Mutating a minibinder against a GCN5-related N-acetyltransferase

The binder covers a helix and the loop leading into it on the surface of its target, a GCN5-related N-acetyltransferase. This stretch mixes hydrophobic, polar and charged residues, and the 91-residue binder meets it mainly with its third and fourth helices.

Target sequence: MLKHLGTKTINTDRLVLRRFEISDANDMFKNWASDKEVSKFLAWDVHKDVMFTELLLDSWISEYSDDTNYHWAIELKEIKEVIGDIKVFHLNDKHACCEIGYCLSRNHWNKGFMSEALNAVIKYLFEEIGLNRIVAMHNTKNIASGKVMIKNNMKYEGTLRQAVKLNDTFYDLSVYSILKSEWNV

Starting binder: MKSRFEVRVEELDELLDRSGFSPEDAEFLRRLLRKLLRFFNQVEEGGVDPADELEELAKEFYRFIKKHGGKVSDFIRKMISVLLEAYMSPY

Backbone model:
């Protein structure tokens, strides 16, 4: 039986995973939403104007009243800046499963921050919410995203051939998952 | 064939009709819905850069949210939600 508690604040060694606030718009725009290298393998286009980032945050914040909404700003404690996000997609209560996706500022890659954030979210989803299965997918060309999944002991399940179309090009998706029975074992 | 977003716009148009807006507010919101529908038609036809046009349209609607309150603002947020779903429809 799932117990949905919504987006609760999670503290890790170096990070605060928390709900977005409208004042996060400047950090988000500066740190990743306007950066083409972050969006390169993702289906969203860079933001050209911080007003667009603000309206997106207004929409995301309005969703937090729904206890099935799971979407964290990733705040780096050392500098008190939001440097990325992690979100639950395709939540299915009957099958106790979901998908997660994430982004991180280019300036903070390769320091273990995303692996740290993902680990904390997986823990929350298994231990507090009661999910059984968590899926993550990445563009096969995005090797770094796959490494984050492997560091969290997610298992490769296969490649979905030409599953995503970006800018008139079809891309493959690598699929990883982790089961509750594999967590802490 | 109607896209899933054209269907979403039509659902909003039906919602508008049954939501009890004044004639003035209903006409204003219907004009915004027509802009939204035209955007999705243009994207499907390949005539615009969807990212640039989406961002500009969303900002236009957001400015109206800041000027209005109550039911009008809430309805405009539903229109922005459709735009953002199209923007955030990743792989």
């Amino acid at each position: 039986m799932l117990k949905h508690l919504g987006t609760k604040t999670i503290n890790t060694d170096r990070l605060v995973l928390r709900r977005f606030e409208i004042s996060d718009a400047n950090d988000m725009f500066k740190n990743w939403a306007s950066d083409k290298e972050v969006s390169k393998f993702l289906a969203w286009d860079v933001h050209k104007d911080v007003m667009f980032t603000e309206l997106l945050l207004d929409s995301w914040i309005s969703e937090y009243s729904d206890d099935t909404n799971y979407h964290w700003a990733i705040e780096l404690k050392e500098i008190k800046e939001v440097i990325g996000d992690i979100k639950v997609f395709h939540l299915n209560d009957k099958h106790a499963c979901c998908e997660i996706g994430y982004c991180l500022s280019r300036n903070h890659w390769n320091k273990g921050f995303m692996s740290e954030a993902l680990n904390a979210v997986i823990k929350y989803l298994f231990e507090e919410i009661g999910l059984n299965r968590i899926v993550a997918m990445h563009n096969t060309k995005n090797i770094a995203s796959g490494k984050v999944m492997i560091k969290n002991n997610m298992k490769y399940e296969g490649t979905l051939r030409q599953a995503v179309k970006l800018n008139d090009t079809f891309y493959d998706l690598s699929v990883y998952s982790i089961l509750k029975s594999e967590w802490n074992v | 064939m109607k896209s899933r977003f054209e269907v979403r716009v039509e659902e909003l148009d039906e919602l508008l009709d049954r939501s009890g807006f004044s004639p003035e507010d209903a006409e204003f919101l219907r004009r915004l819905l027509r802009k939204l529908l035209r955007f999705f038609n243009q994207v499907e036809e390949g005539g615009v850069d969807p990212a640039d046009e989406l961002e500009e349209l969303a900002k236009e609607f957001y400015r109206f949210i800041k000027k209005h309150g109550g039911k009008v603002s809430d309805f405009i947020r539903k229109m922005i939600s459709v735009l953002l779903e199209a923007y955030m429809s990743p792989y």

None of these binders has been made or assayed, so every structure and outcome is computed. Each step mutates the parent, meaning the best design so far.

In the binder's third helix, E55 hydrogen-bonds to the backbone of target K48 and D49 and rests against K48 and F52. What does E55I do?

Prediction: The effect is strongly negative, and the binder has no reliable placement. A likely reason is that isoleucine's side chain cannot form hydrogen bonds.

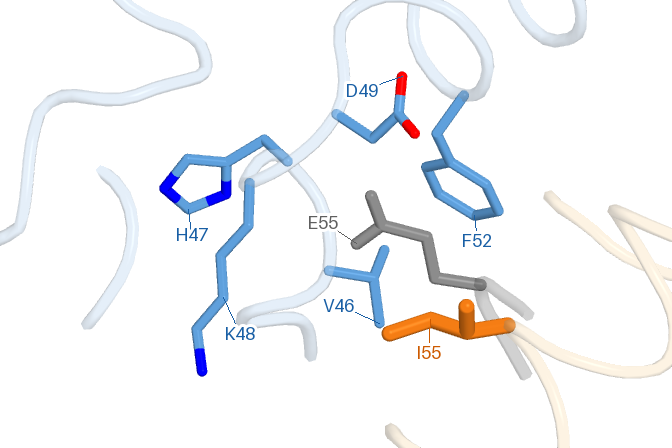
E55I, with the old side chain gray, the new one orange, and target V46, H47, K48, D49 and F52 blue. Dashes in these pictures mark polar contacts in a single prediction; some don't hold up in repeat predictions, and the text doesn't count them.

Farther along that helix, R63 leans on target M51. How does R63N fare?

Prediction: By the model, this variant is much less likely to bind, and its position is uncertain. Asparagine may lack the reach or the charge that arginine supplies.

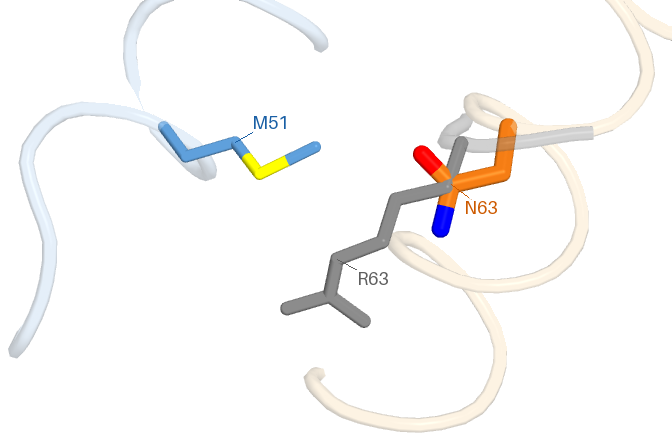
R63N beside target M51.

Binder A58, also in the third helix, sits against target F52 and L55. What happens with A58R?

Prediction: The mutation is very harmful, leaving no dependable complex. A long, charged side chain probably fits poorly against these hydrophobic residues.

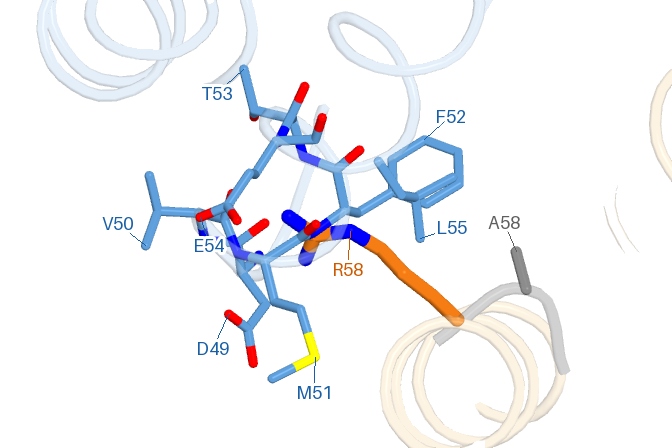
A58R laid onto the parent's pose, with target D49 through L55.

Return to binder R63 and its contact with target M51. What if R63E reverses the charge?

Prediction: The effect is strongly negative, and no convincing arrangement emerges. Glutamate may be repelled by the target's nearby D49 and E54.

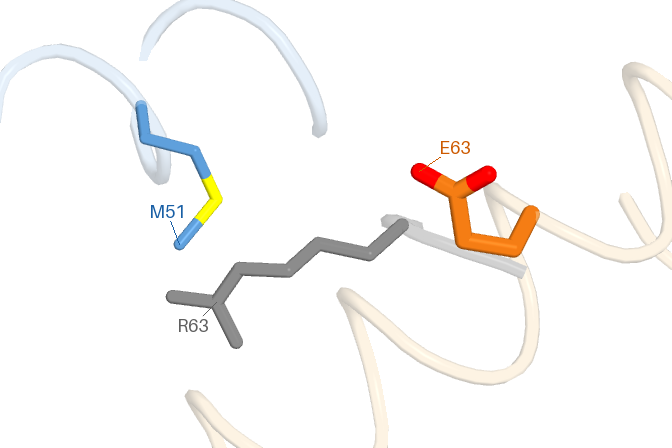
R63E beside target M51.

Y62, in the third helix, lies across target M51, E54, L55 and D58 and hydrogen-bonds to E54. What follows from Y62K?

Prediction: Binding is expected to be far weaker, and the binder cannot be placed with confidence. Lysine could pair with the acids, but that apparently does not replace the ring's broad contact.

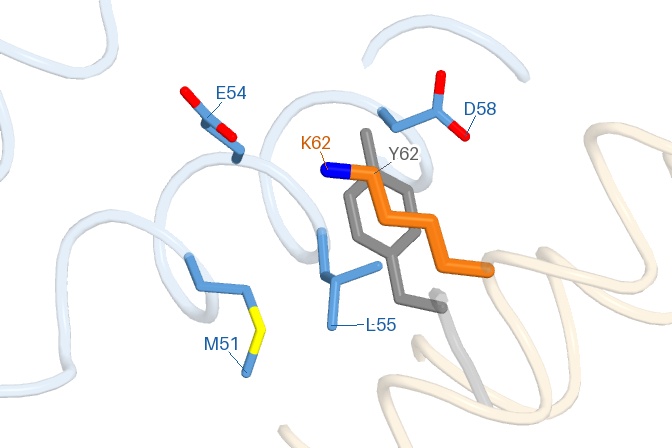
Y62K among target M51, E54, L55 and D58.

And Y62M, which offers the same target residues a flexible, hydrophobic side chain?

Prediction: This too is very harmful, with no trustworthy pose. Together, the two substitutions suggest that the site favors tyrosine's flat ring, its hydroxyl, or both.

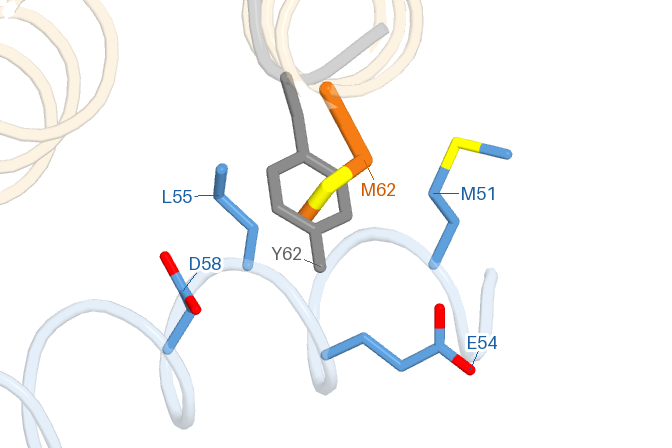
Y62M among target M51, E54, L55 and D58.

What does R63W do, putting a large ring where the binder's arginine meets target M51?

Prediction: The effect is negative, though less so than for asparagine or glutamate. Tryptophan makes no lasting contact with the target. All three replacements remove a positive charge, which may matter beside this acidic surface.

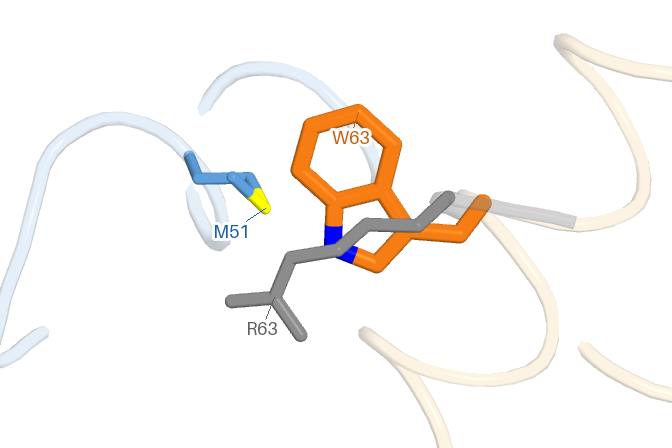
R63W beside target M51.

In the binder's fourth helix, S81 has no consistent partner on the target. What comes of S81K?

Prediction: The mutation is helpful and enters the parent. K81 forms a salt bridge with target E63, plausibly because lysine spans a gap that serine cannot. Elsewhere, binder R77 settles against target D58, while binder E55 loses its hydrogen bond to the target's D49 backbone.

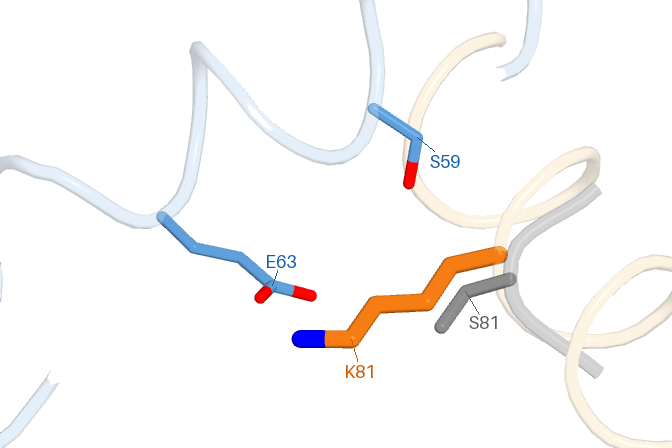
S81K with target S59 and E63.

One turn away, binder R77 touches target D58 and forms a salt bridge with it. How does R77K, which keeps the charge, compare?

Prediction: The variant is far less likely to bind, by the model, and its docking is unresolved. Charge alone seems insufficient, and arginine's longer reach and forked hydrogen-bonding tip may be needed.

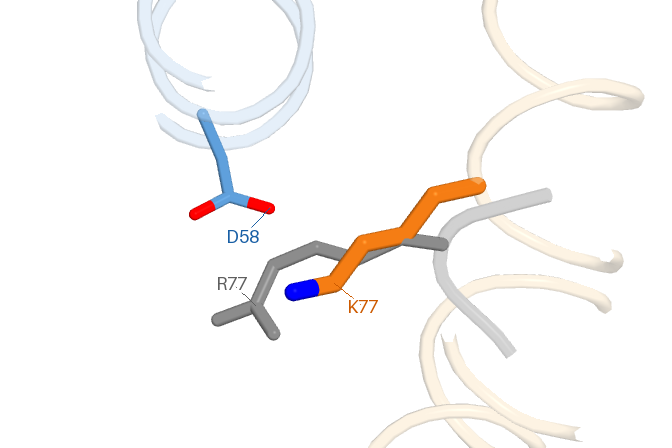
R77K beside target D58.

Back in the third helix, K59 makes a salt bridge with target D49 and runs along M51, F52 and L55. What would you expect of K59W?

Prediction: The effect is strongly negative, with no reliable structure of the complex. Lysine offers both a hydrocarbon stem and a charged tip, a combination that bulky, neutral tryptophan presumably cannot match.

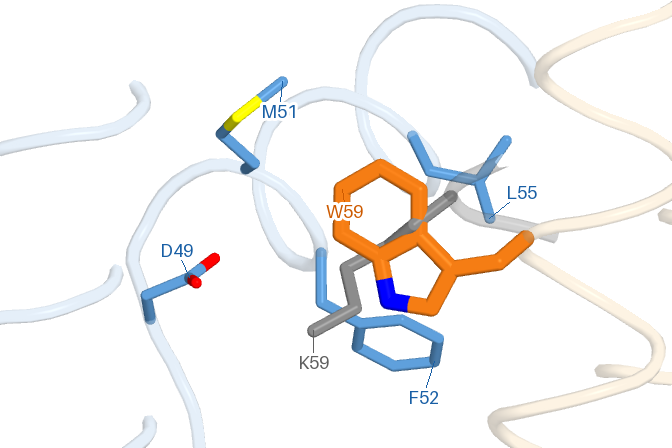
K59W among target D49, M51, F52 and L55.

I65, in the same helix, only grazes target D58. What does I65Q change?

Prediction: This design is expected to bind more tightly and becomes the parent, retaining S81K. Q65 hydrogen-bonds to target D58, and an amide probably suits that acid better than a hydrocarbon does. Binder K81 adds contact with target S59 and a hydrogen bond to S62, while binder R77 loses its packing against D58.

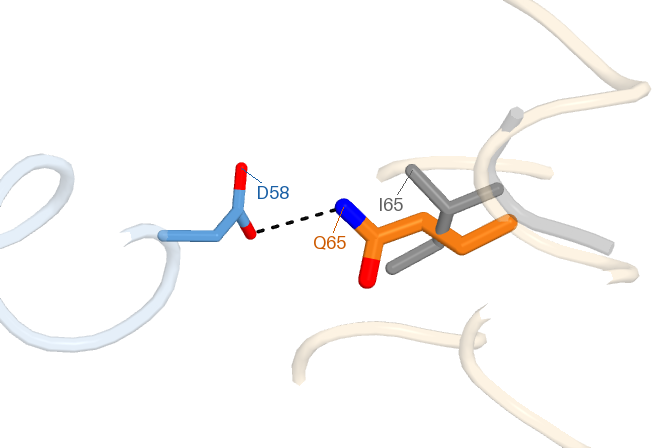
I65Q beside target D58.

Binder E55 now hydrogen-bonds to the backbone of target K48 and touches F52. How does E55F fare?

Prediction: The mutation is very harmful, although F55 contacts target D45, K48 and F52, and binder I80 reaches target L55. The backbone bond disappears, as do the hydrogen bonds from binder Y62 and Q65 and the contact of binder K59 with L55. Added packing apparently fails to repay these losses.

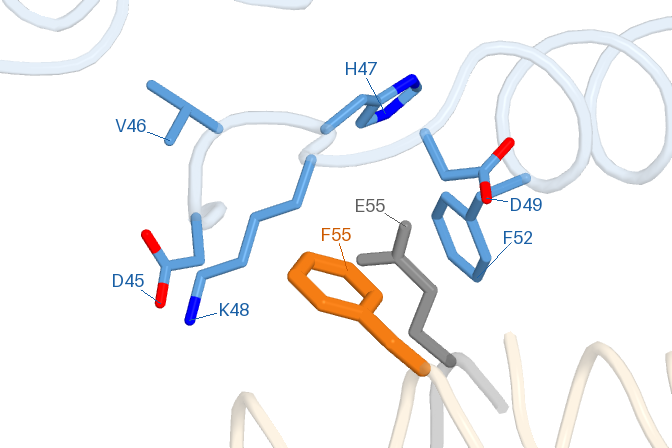
E55F with target D45 through D49 and F52.

At the binder's tail, Y91 touches target H90, M137 and L173 and hydrogen-bonds to E99. What is the effect of Y91K?

Prediction: It is harmless but brings no clear gain, so the parent stays. K91 trades those contacts for a salt bridge with target D45, perhaps an even exchange.

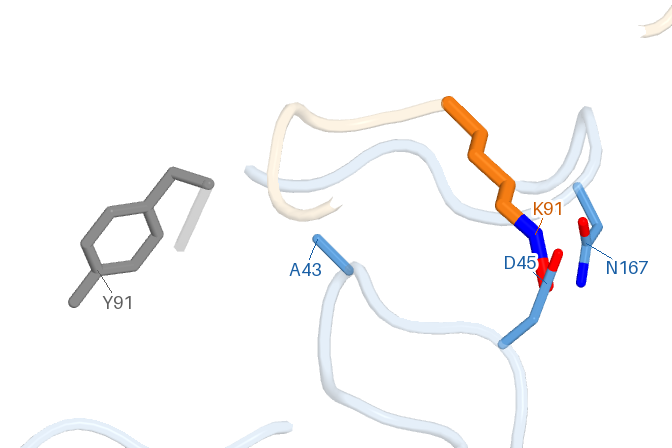
Y91K with target A43, D45 and N167, the old binder laid onto the new pose.

Consider binder E55 again, bonded to the target's K48 backbone and touching F52. What happens with E55Q?

Prediction: The effect is positive, and E55Q joins S81K and I65Q in the parent. Q55 hydrogen-bonds to the backbone of both target V46 and K48 and lies against K48 and F52. Glutamine's side chain can donate as well as accept hydrogen bonds, which may explain its advantage over glutamate, while isoleucine and phenylalanine do neither. Binder Y87 also gains a hydrogen bond to target H47, although binder E56 nears the like-charged target D49 and binder K81 leaves target S59.

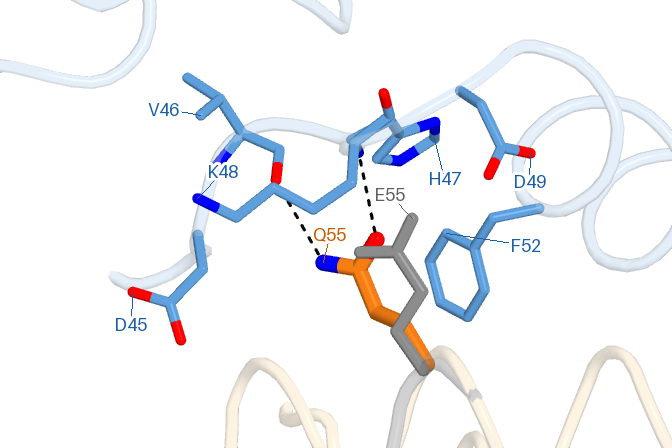
E55Q with target D45 through D49 and F52.

In this parent, binder Y91 rests on target W60, D85, K87 and F89. What does Y91K do in this setting?

Prediction: The effect is about neutral, and the tyrosine is kept. K91 only brushes target K165 and N167. The tail changes partners from model to model, suggesting that it is a loose end and contributes little.

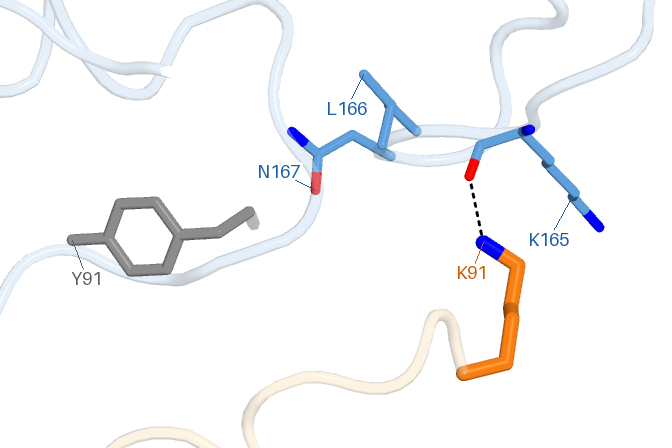
Y91K with target K165, L166 and N167, the old binder laid onto the new pose.

Binder A58 still sits against target F52 and L55. What about A58L, a larger hydrophobic residue?

Prediction: The variant is modelled to bind much more weakly. L58 touches the same pair, but binder L54 and L84 lose target F52, and binder Q55 loses its packing against K48. As with arginine, extra bulk probably crowds a close fit.

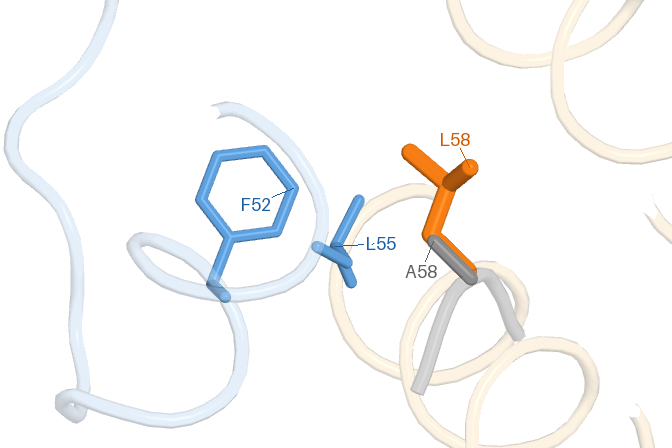
A58L against target F52 and L55.

S89, in the binder's tail loop, makes no persistent contact with the target. What does S89T do?

Prediction: The mutation is harmless, with no clear benefit, and is not carried forward. T89 finds no steady partner either, which probably explains why so little changes.

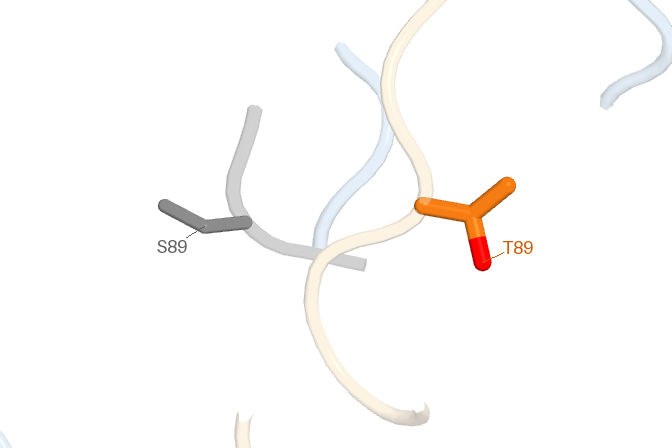
S89T, the old binder laid onto the new pose, with no target residue close enough to draw.

The best design overall is E55Q/I65Q/S81K. By the model it is far more likely to bind than the starting binder, and its interface is predicted with confidence.

Final binder: MKSRFEVRVEELDELLDRSGFSPEDAEFLRRLLRKLLRFFNQVEEGGVDPADELQELAKEFYRFQKKHGGKVSDFIRKMIKVLLEAYMSPY

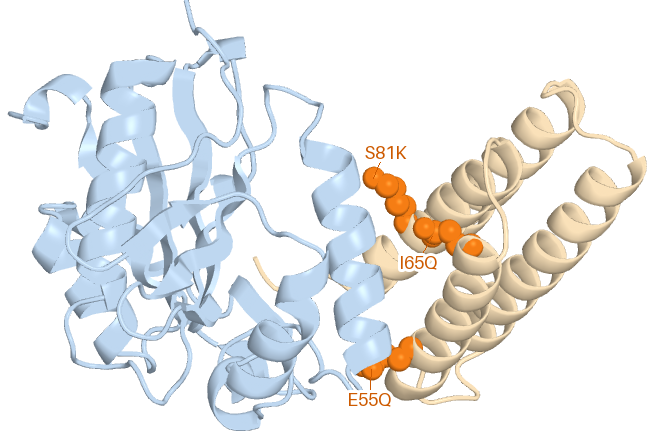
The final complex, with the target pale blue, the binder pale orange and the E55Q/I65Q/S81K side chains as orange spheres.

What, then, does this target want? The predictions favor a close fit over its hydrophobic M51, F52 and L55, with a small alanine at binder position 58, lysine at 59, tyrosine at 62 and arginine at 63. Binder L54, L84 and Y87 also cover this patch, though no step tests them.

Around the patch, they favor long polar side chains matched to particular target groups: glutamine at 55 for the backbone of V46 and K48, glutamine at 65 and arginine at 77 for D58, and lysine at 81 for S62 and E63. Tail positions 89 and 91 seem indifferent to the changes tried. The predictions argue against bulk at 58, hydrophobic residues at 55, losing the tyrosine at 62, removing the positive charge at 59 or 63, and treating lysine as a stand-in for arginine at 77.